A tryptophan on one of its helices is the most distinctive residue at the binding site of the target, a BC1872 family protein from Brevibacillus. A glutamate and a lysine follow it along that helix, and isoleucines and tyrosines lie nearby. A 63-residue minibinder was varied against this surface, with each design made from the running best and compared with it. All structures and outcomes were computed, not measured, so each change in binding is a model's prediction.

Target sequence: MTMTEQQIVVTLATKVMGWSKEQIDFLYPAWNPLQNIADAWMIVEKFKTLRETNYLAYLVFYEHIPSSIYAITPRTICDAALEALELVA

Starting binder: RRDARIIREMLIFFDTHFGDAARALGIDLANGTEDDLEAFAARHPDARRIYKDLIDMYFPGEQ

Modelled complex:
Amino acid sequence: MTMTEQQIVVTLATKVMGWSKEQIDFLYPAWNPLQNIADAWMIVEKFKTLRETNYLAYLVFYEHIPSSIYAITPRTICDAALEALELVA
Amino acid sequence: RRDARIIREMLIFFDTHFGDAARALGIDLANGTEDDLEAFAARHPDARRIYKDLIDMYFPGEQ
């Protein structure tokens, strides 16, 4: 809740995408799931793979995604991912 | 396709995130149809990837 934008991006890159700090230092700010829907959708795709390996994280993520498609934004995707990480990590 | 409400929500979503790119191609997503959305997705790789996932999520695909 008190995280900066950069802290949010780094957390998602490491804990969701599994990237190393060196990879993240190379990619950011070009990769920014808080601002770019295509980047955020990489997080969505990652959580889809968790259906088989970490069903709780998958469910928590989708529970926090808005039910209206047009309400889905880079920010709401990132917030859902952070909620999933907080509850299962 | 058959659920006009979901398609309309997708059109609004894609206009929100890709509307400038679509207008550059002559496609008005906010006032478009499913055909316009498919035409745009065919020309925009990132939009195409998201479109396929949304179709699978909301028109569950045993495809």

In the starting model, the binder's first helix lay against the target's I37, I69, Y70 and the loop carrying I72 and T73. Its third helix covered the tryptophan, W41, and reached the target's A38, E45, K48 and Y62.

## Design 1: F13->Y and R49->V

The binder's F13, in the first helix, had rested against the target's I37, I69 and I72, while R49, in the third, formed a salt bridge with the target's E45. With both replaced, the modelled interface improved, giving a new running best. Y13 stayed against I69 and hydrogen-bonded to the backbone of I72, whereas V49 merely touched E45. The added hydroxyl may have anchored the helix to the target's loop, although neither change was tested alone.

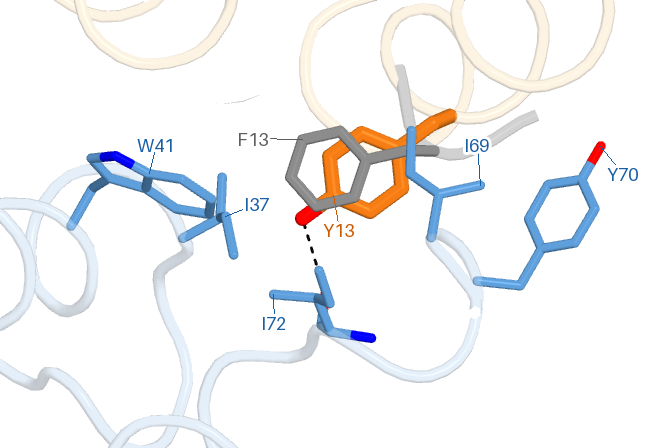
F13->Y, with the old side chain in gray, the new one in orange and the target's I37, W41, I69, Y70 and I72 in blue. Each close-up shows one of several predicted models, with close polar atoms joined by dashes; only those that persist from model to model count as bonds in the text.

## Design 2: E9->Q and H17->Y

In the binder's first helix, E9 now touched the target's Y70, and H17 its I37. Again the modelled interface improved, and both changes were kept. Q9 preserved the Y70 contact without a charge, and Y17 reached the target's P74 as well as I37. Aromatic rings sit well against proline, which could account for the gain, but the lost charge may also have contributed.

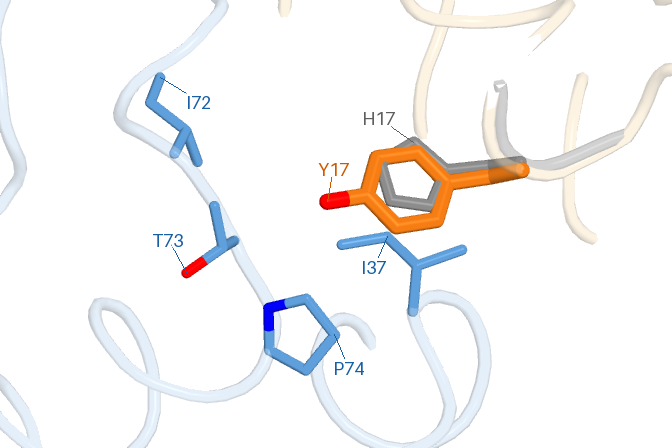
H17->Y beside the target's I37, I72, T73 and P74.

## Design 3: D53->F

The binder's D53, in the third helix, lay against the target's W41 and hydrogen-bonded to it, forming a salt bridge with K48 while sitting close to the like charge of E45. With phenylalanine there, the modelled interface deteriorated sharply. F53 touched the target's W41, V44 and K48, and the binder's Y13 and D56 took up the bonds to W41 and K48, respectively. However, the binder's I50 left the target's I37, suggesting that the ring fitted poorly among its present neighbours. The change was dropped.

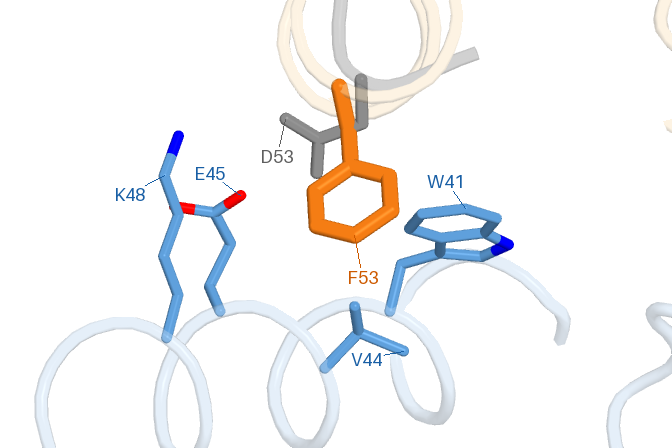
D53->F among the target's W41, V44, E45 and K48.

## Design 4: I12->R and D53->F

The same replacement of the binder's D53, bonded to the target's W41 and K48, was paired with a change to I12, which leaned on the target's Y70. The modelled interface deteriorated heavily here too, and neither change was kept. R12 still met Y70, and F53 additionally reached the target's Y62. The binder's Y13 again bonded to W41 and its I50 again lost I37, so the phenylalanine was probably enough to explain the result.

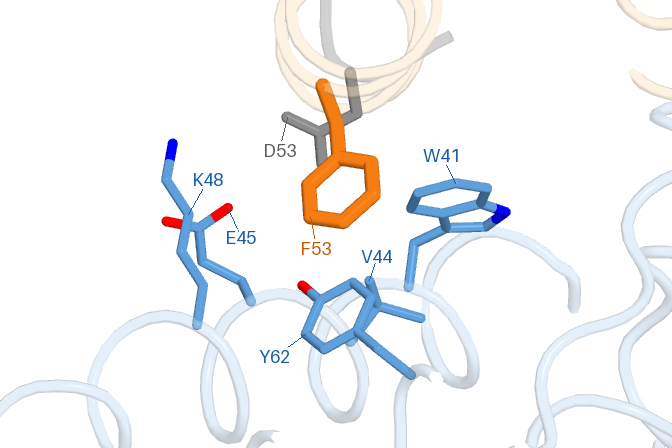
D53->F with the target's W41, V44, E45, K48 and Y62.

## Design 5: V49->R, D53->F and L54->M

These changes all fell in the binder's third helix, where V49 touched the target's E45, D53 bonded to W41 and K48, and L54 lay against W41. The modelled interface improved, and this became the running best.

R49 recovered its salt bridge with E45, F53 spread across the target's W41, V44, E45 and K48, and M54 reached from W41 to the target's I69. The binder's Y13 gained a hydrogen bond to W41, though its Y58 lost one to the backbone of the target's S67. Since F53 alone had been so costly, the difference lay with R49, M54 or both. Flexible methionine may have accommodated the ring, or the salt bridge may have steadied the helix.

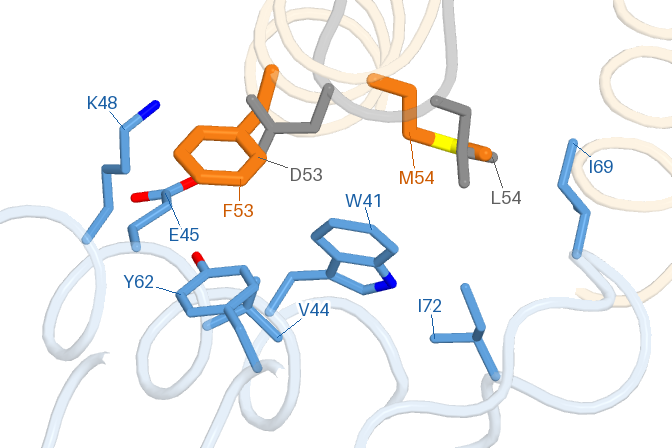
D53->F and L54->M beside the target's W41, V44, E45, K48, Y62, I69 and I72.

## Design 6: R49->W

Tryptophan replaced the binder's R49, the salt-bridge partner of the target's E45. A large deterioration of the modelled interface followed, and arginine stayed. W49 touched the target's W41, M42 and E45, but this broader contact apparently could not make up for placing a bulky, uncharged ring against a carboxylate.

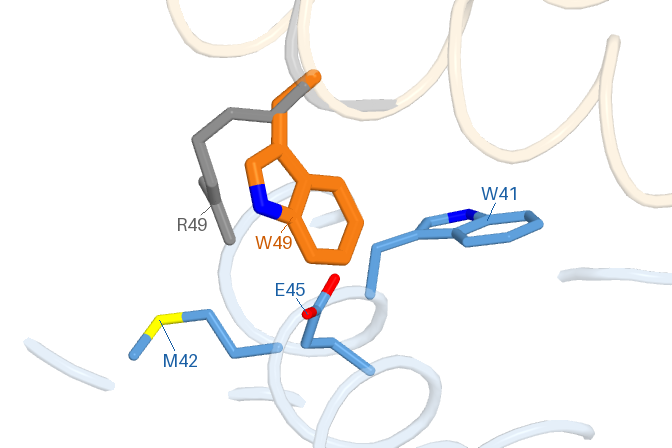
R49->W next to the target's W41, M42 and E45.

## Design 7: Y17->M and I50->A

The binder's Y17 had spanned the target's I37 and P74, and its I50 had rested on A38 and W41. The modelled interface deteriorated severely, and the design was discarded. The model could not place this binder reliably, so no new contacts could be assigned. Losing a ring from one helix and most of a side chain from another plausibly removed too much nonpolar surface.

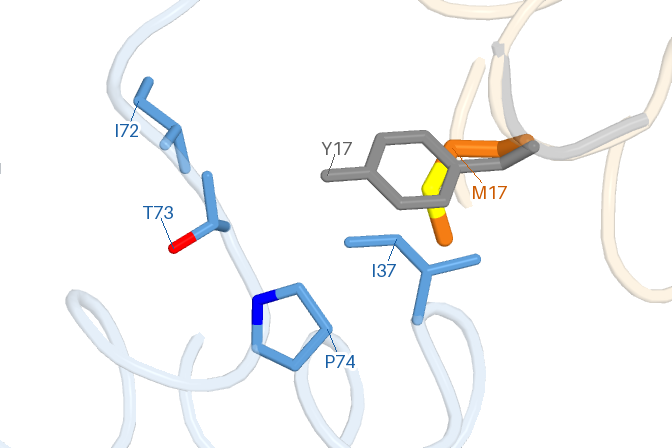
Y17->M laid onto the earlier design's pose, with the target's I37, I72, T73 and P74.

## Design 8: Q9->V, I12->F and F53->W

The binder's Q9 touched the target's I69 and Y70, I12 also met Y70, and F53 covered W41, V44, E45 and K48. Under these changes the modelled interface deteriorated greatly, and none was retained. The binder's placement became uncertain. Larger rings at positions 12 and 53 may have crowded the site, but the blame could not be apportioned.

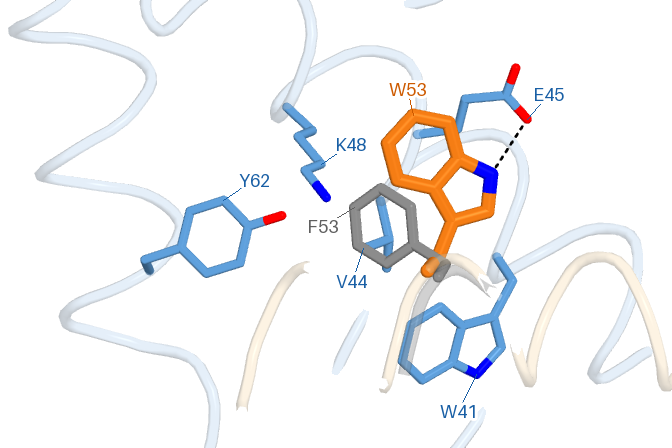
F53->W among the target's W41, V44, E45, K48 and Y62.

## Design 9: D56->K and Y58->F

Near the end of the binder's third helix, D56 made no consistent contact with the target, while Y58 lay against the target's I69. The modelled interface deteriorated, leaving the running best in place. K56 likewise found no partner and F58 still met I69, so the contacts did not explain the loss. Repulsion between the new lysine and the target's K48 was one possibility.

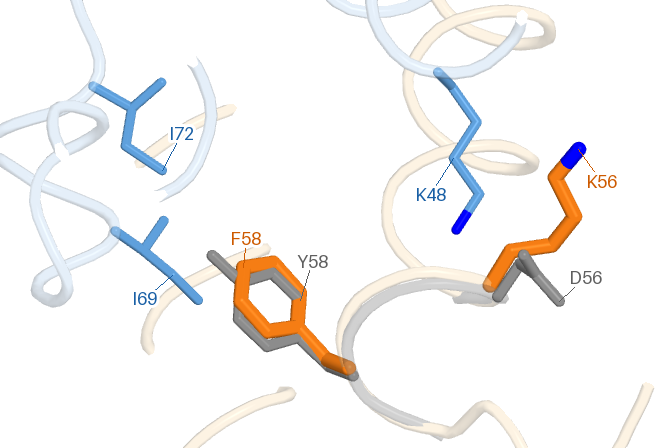
Y58->F and D56->K with the target's K48, I69 and I72.

## Design 10: F53->L

Leucine replaced the binder's F53, whose ring touched the target's W41, V44, E45 and K48. This improved the modelled interface and was carried forward. L53 touched only W41 and E45, while the binder's R49 now lay along the target's M42 and E45 as well as forming its salt bridge. The smaller side chain probably let the helix settle more closely, a reminder that touching more residues need not mean a better fit.

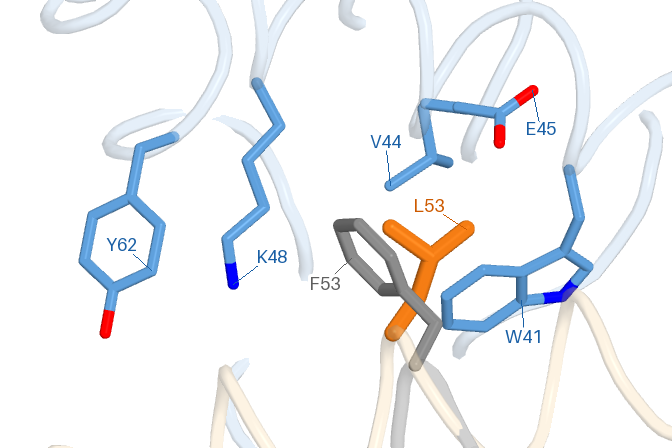
F53->L beside the target's W41, V44, E45, K48 and Y62.

## Design 11: Y17->V and M54->W

The binder's Y17 covered the target's I37 and P74, and its M54 bridged W41 and I69. The modelled interface deteriorated drastically, so both were left as they had been. No dependable binding arrangement emerged. Valine may have been too short to reach P74, or tryptophan too large for the space beside W41.

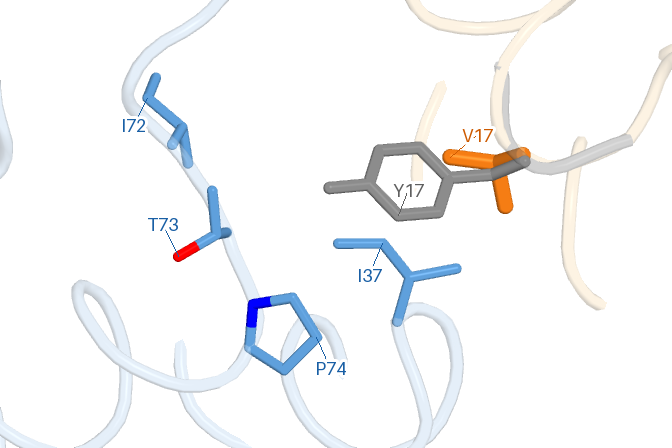
Y17->V superimposed on the earlier design's pose, near the target's I37, I72, T73 and P74.

## Design 12: Q9->I, Y13->F and I50->L

The binder's Q9 met the target's I69 and Y70, and I50 met W41. Its Y13 touched the target's I69 and I72 and hydrogen-bonded to W41 and the I72 backbone. The modelled interface deteriorated steeply, and the design was set aside. Its position on the target was unresolved. Phenylalanine lacks the hydroxyl for those hydrogen bonds, a plausible cause, although the other changes could have mattered too.

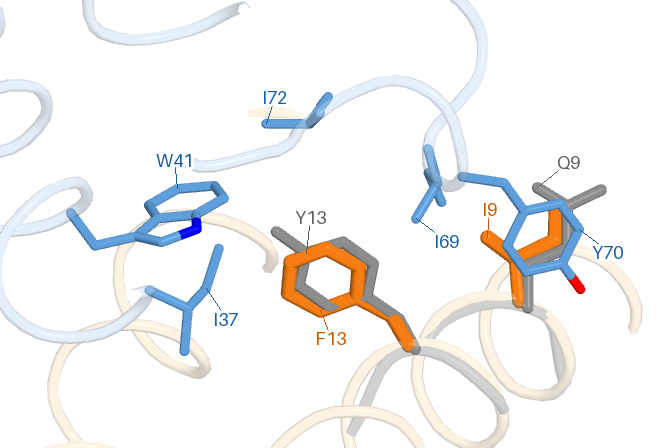
Y13->F and Q9->I placed on the earlier design's pose, with the target's I37, W41, I69, Y70 and I72.

## Design 13: F18->T, I50->V and D56->R

The binder's F18 rested on the target's I37 and its I50 on W41, while D56 by now formed a salt bridge with the target's K48. The result was a major deterioration of the modelled interface, and the running best stood. The model offered no trustworthy placement. Shrinking the nonpolar side chains and putting a positive charge near K48 could each have been harmful.

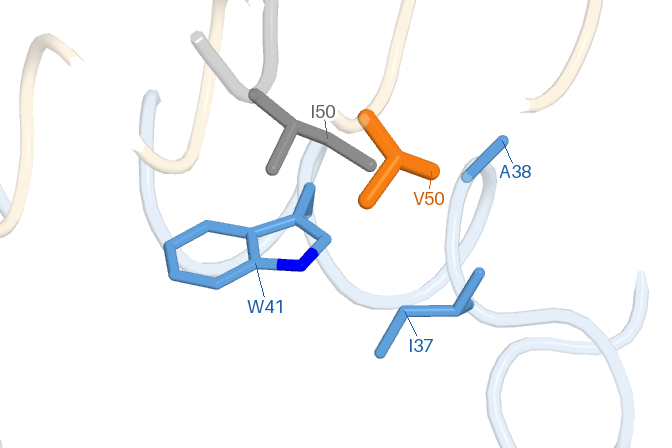
I50->V near the target's I37, A38 and W41.

## Design 14: M10->I

In the binder's first helix, M10 only grazed the target's I69. With isoleucine, the modelled interface was essentially unchanged, and methionine was retained. I10 was similarly peripheral, and a new contact between the binder's Y13 and the target's W41 brought no evident benefit. The position appeared to tolerate either nonpolar residue.

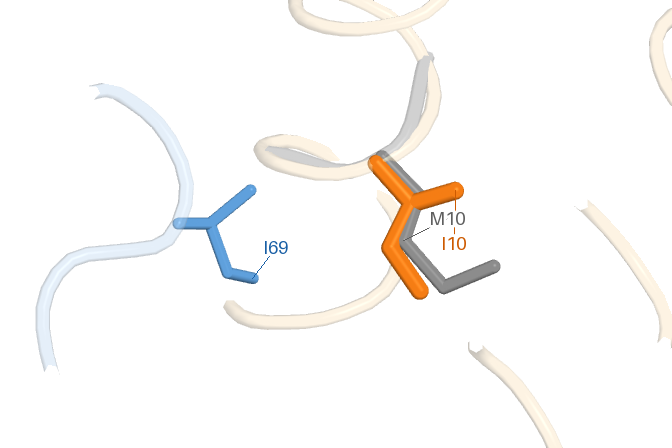
M10->I beside the target's I69.

## Design 15: I6->M and I50->V

The binder's I6 brushed the target's I69, and its I50 sat against W41. The modelled interface deteriorated, and the pair was not adopted. M6 and V50 kept the same partners, and the binder's L53 gained contact with the target's V44. The shorter valine may have covered W41 less fully, but the contacts gave no clear explanation.

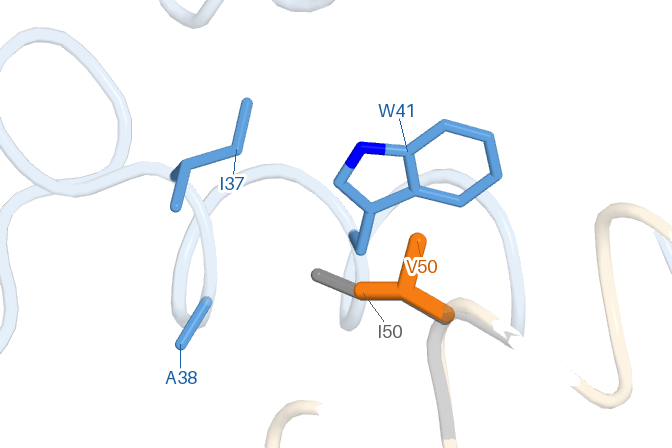
I50->V with the target's I37, A38 and W41.

## Design 16: R49->Q and Y58->V

The binder's R49 lay along the target's M42 and formed a salt bridge with E45, while its Y58 touched I69. Replacing them caused the modelled interface to deteriorate, and neither change survived. Q49 offered E45 a neutral hydrogen bond and lost M42, while V58 still met I69. New contacts from the binder's I50 and M57 to the target's I37 and I65, respectively, apparently did not offset the lost charge pair or the smaller side chain at 58.

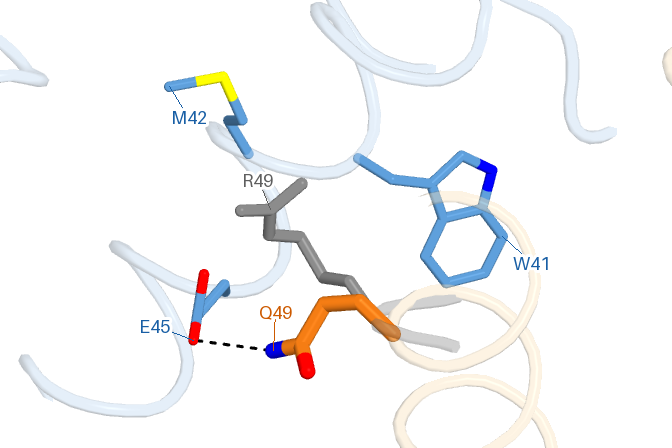
R49->Q next to the target's W41, M42 and E45.

## Design 17: I6->A

Alanine replaced the binder's I6, which made only glancing contact with the target's I69. The modelled interface deteriorated, and isoleucine was kept. A6 remained marginally in touch with I69, leaving the loss unexplained by contacts; the larger residue may have supported the binder's own fold.

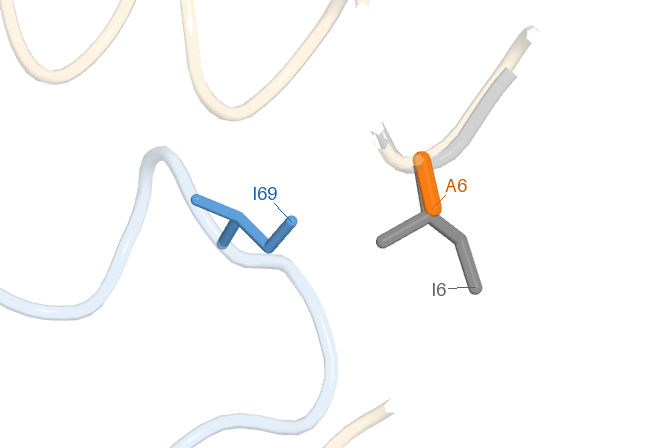
I6->A beside the target's I69.

## The resulting binder

Design 10 was the best overall, with a confidently modelled interface greatly improved over the start. It carried E9->Q, F13->Y, H17->Y, D53->L and L54->M, with arginine restored at position 49.

Final binder: RRDARIIRQMLIYFDTYFGDAARALGIDLANGTEDDLEAFAARHPDARRIYKLMIDMYFPGEQ

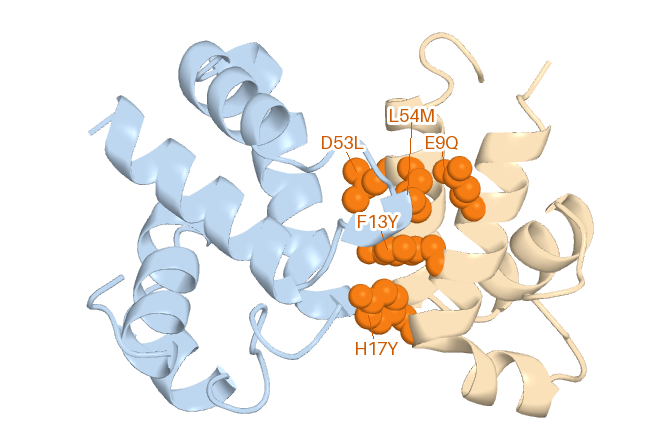
The whole final complex, with the target in pale blue, the binder in pale orange and side chains that differ from the start as orange spheres.

The predictions favored surrounding the target's W41 with medium-sized nonpolar side chains, here the binder's I50, L53, M54 and M57. Leucine at 53 was preferred to phenylalanine, whose effect depended on its neighbours. At the edge of this patch, the binder's R49 and D56 complemented the target's E45 and K48.

In the binder's first helix, the favored designs had Y13 hydrogen-bonding to the target's W41 and I72 backbone, and Y17 and F18 covering its I37, with Y17 also reaching P74. The binder's Q9, I12 and Y58 covered the target's I69 and Y70. Many of these preferences rested on combined changes and remained tentative.

The predictions argued most directly against tryptophan at binder position 49 and alanine at 6. Less directly, they discouraged tryptophan at 53 or 54, a positive charge at 56, a smaller residue at 50, and the loss of the tyrosines at 13, 17 and 58.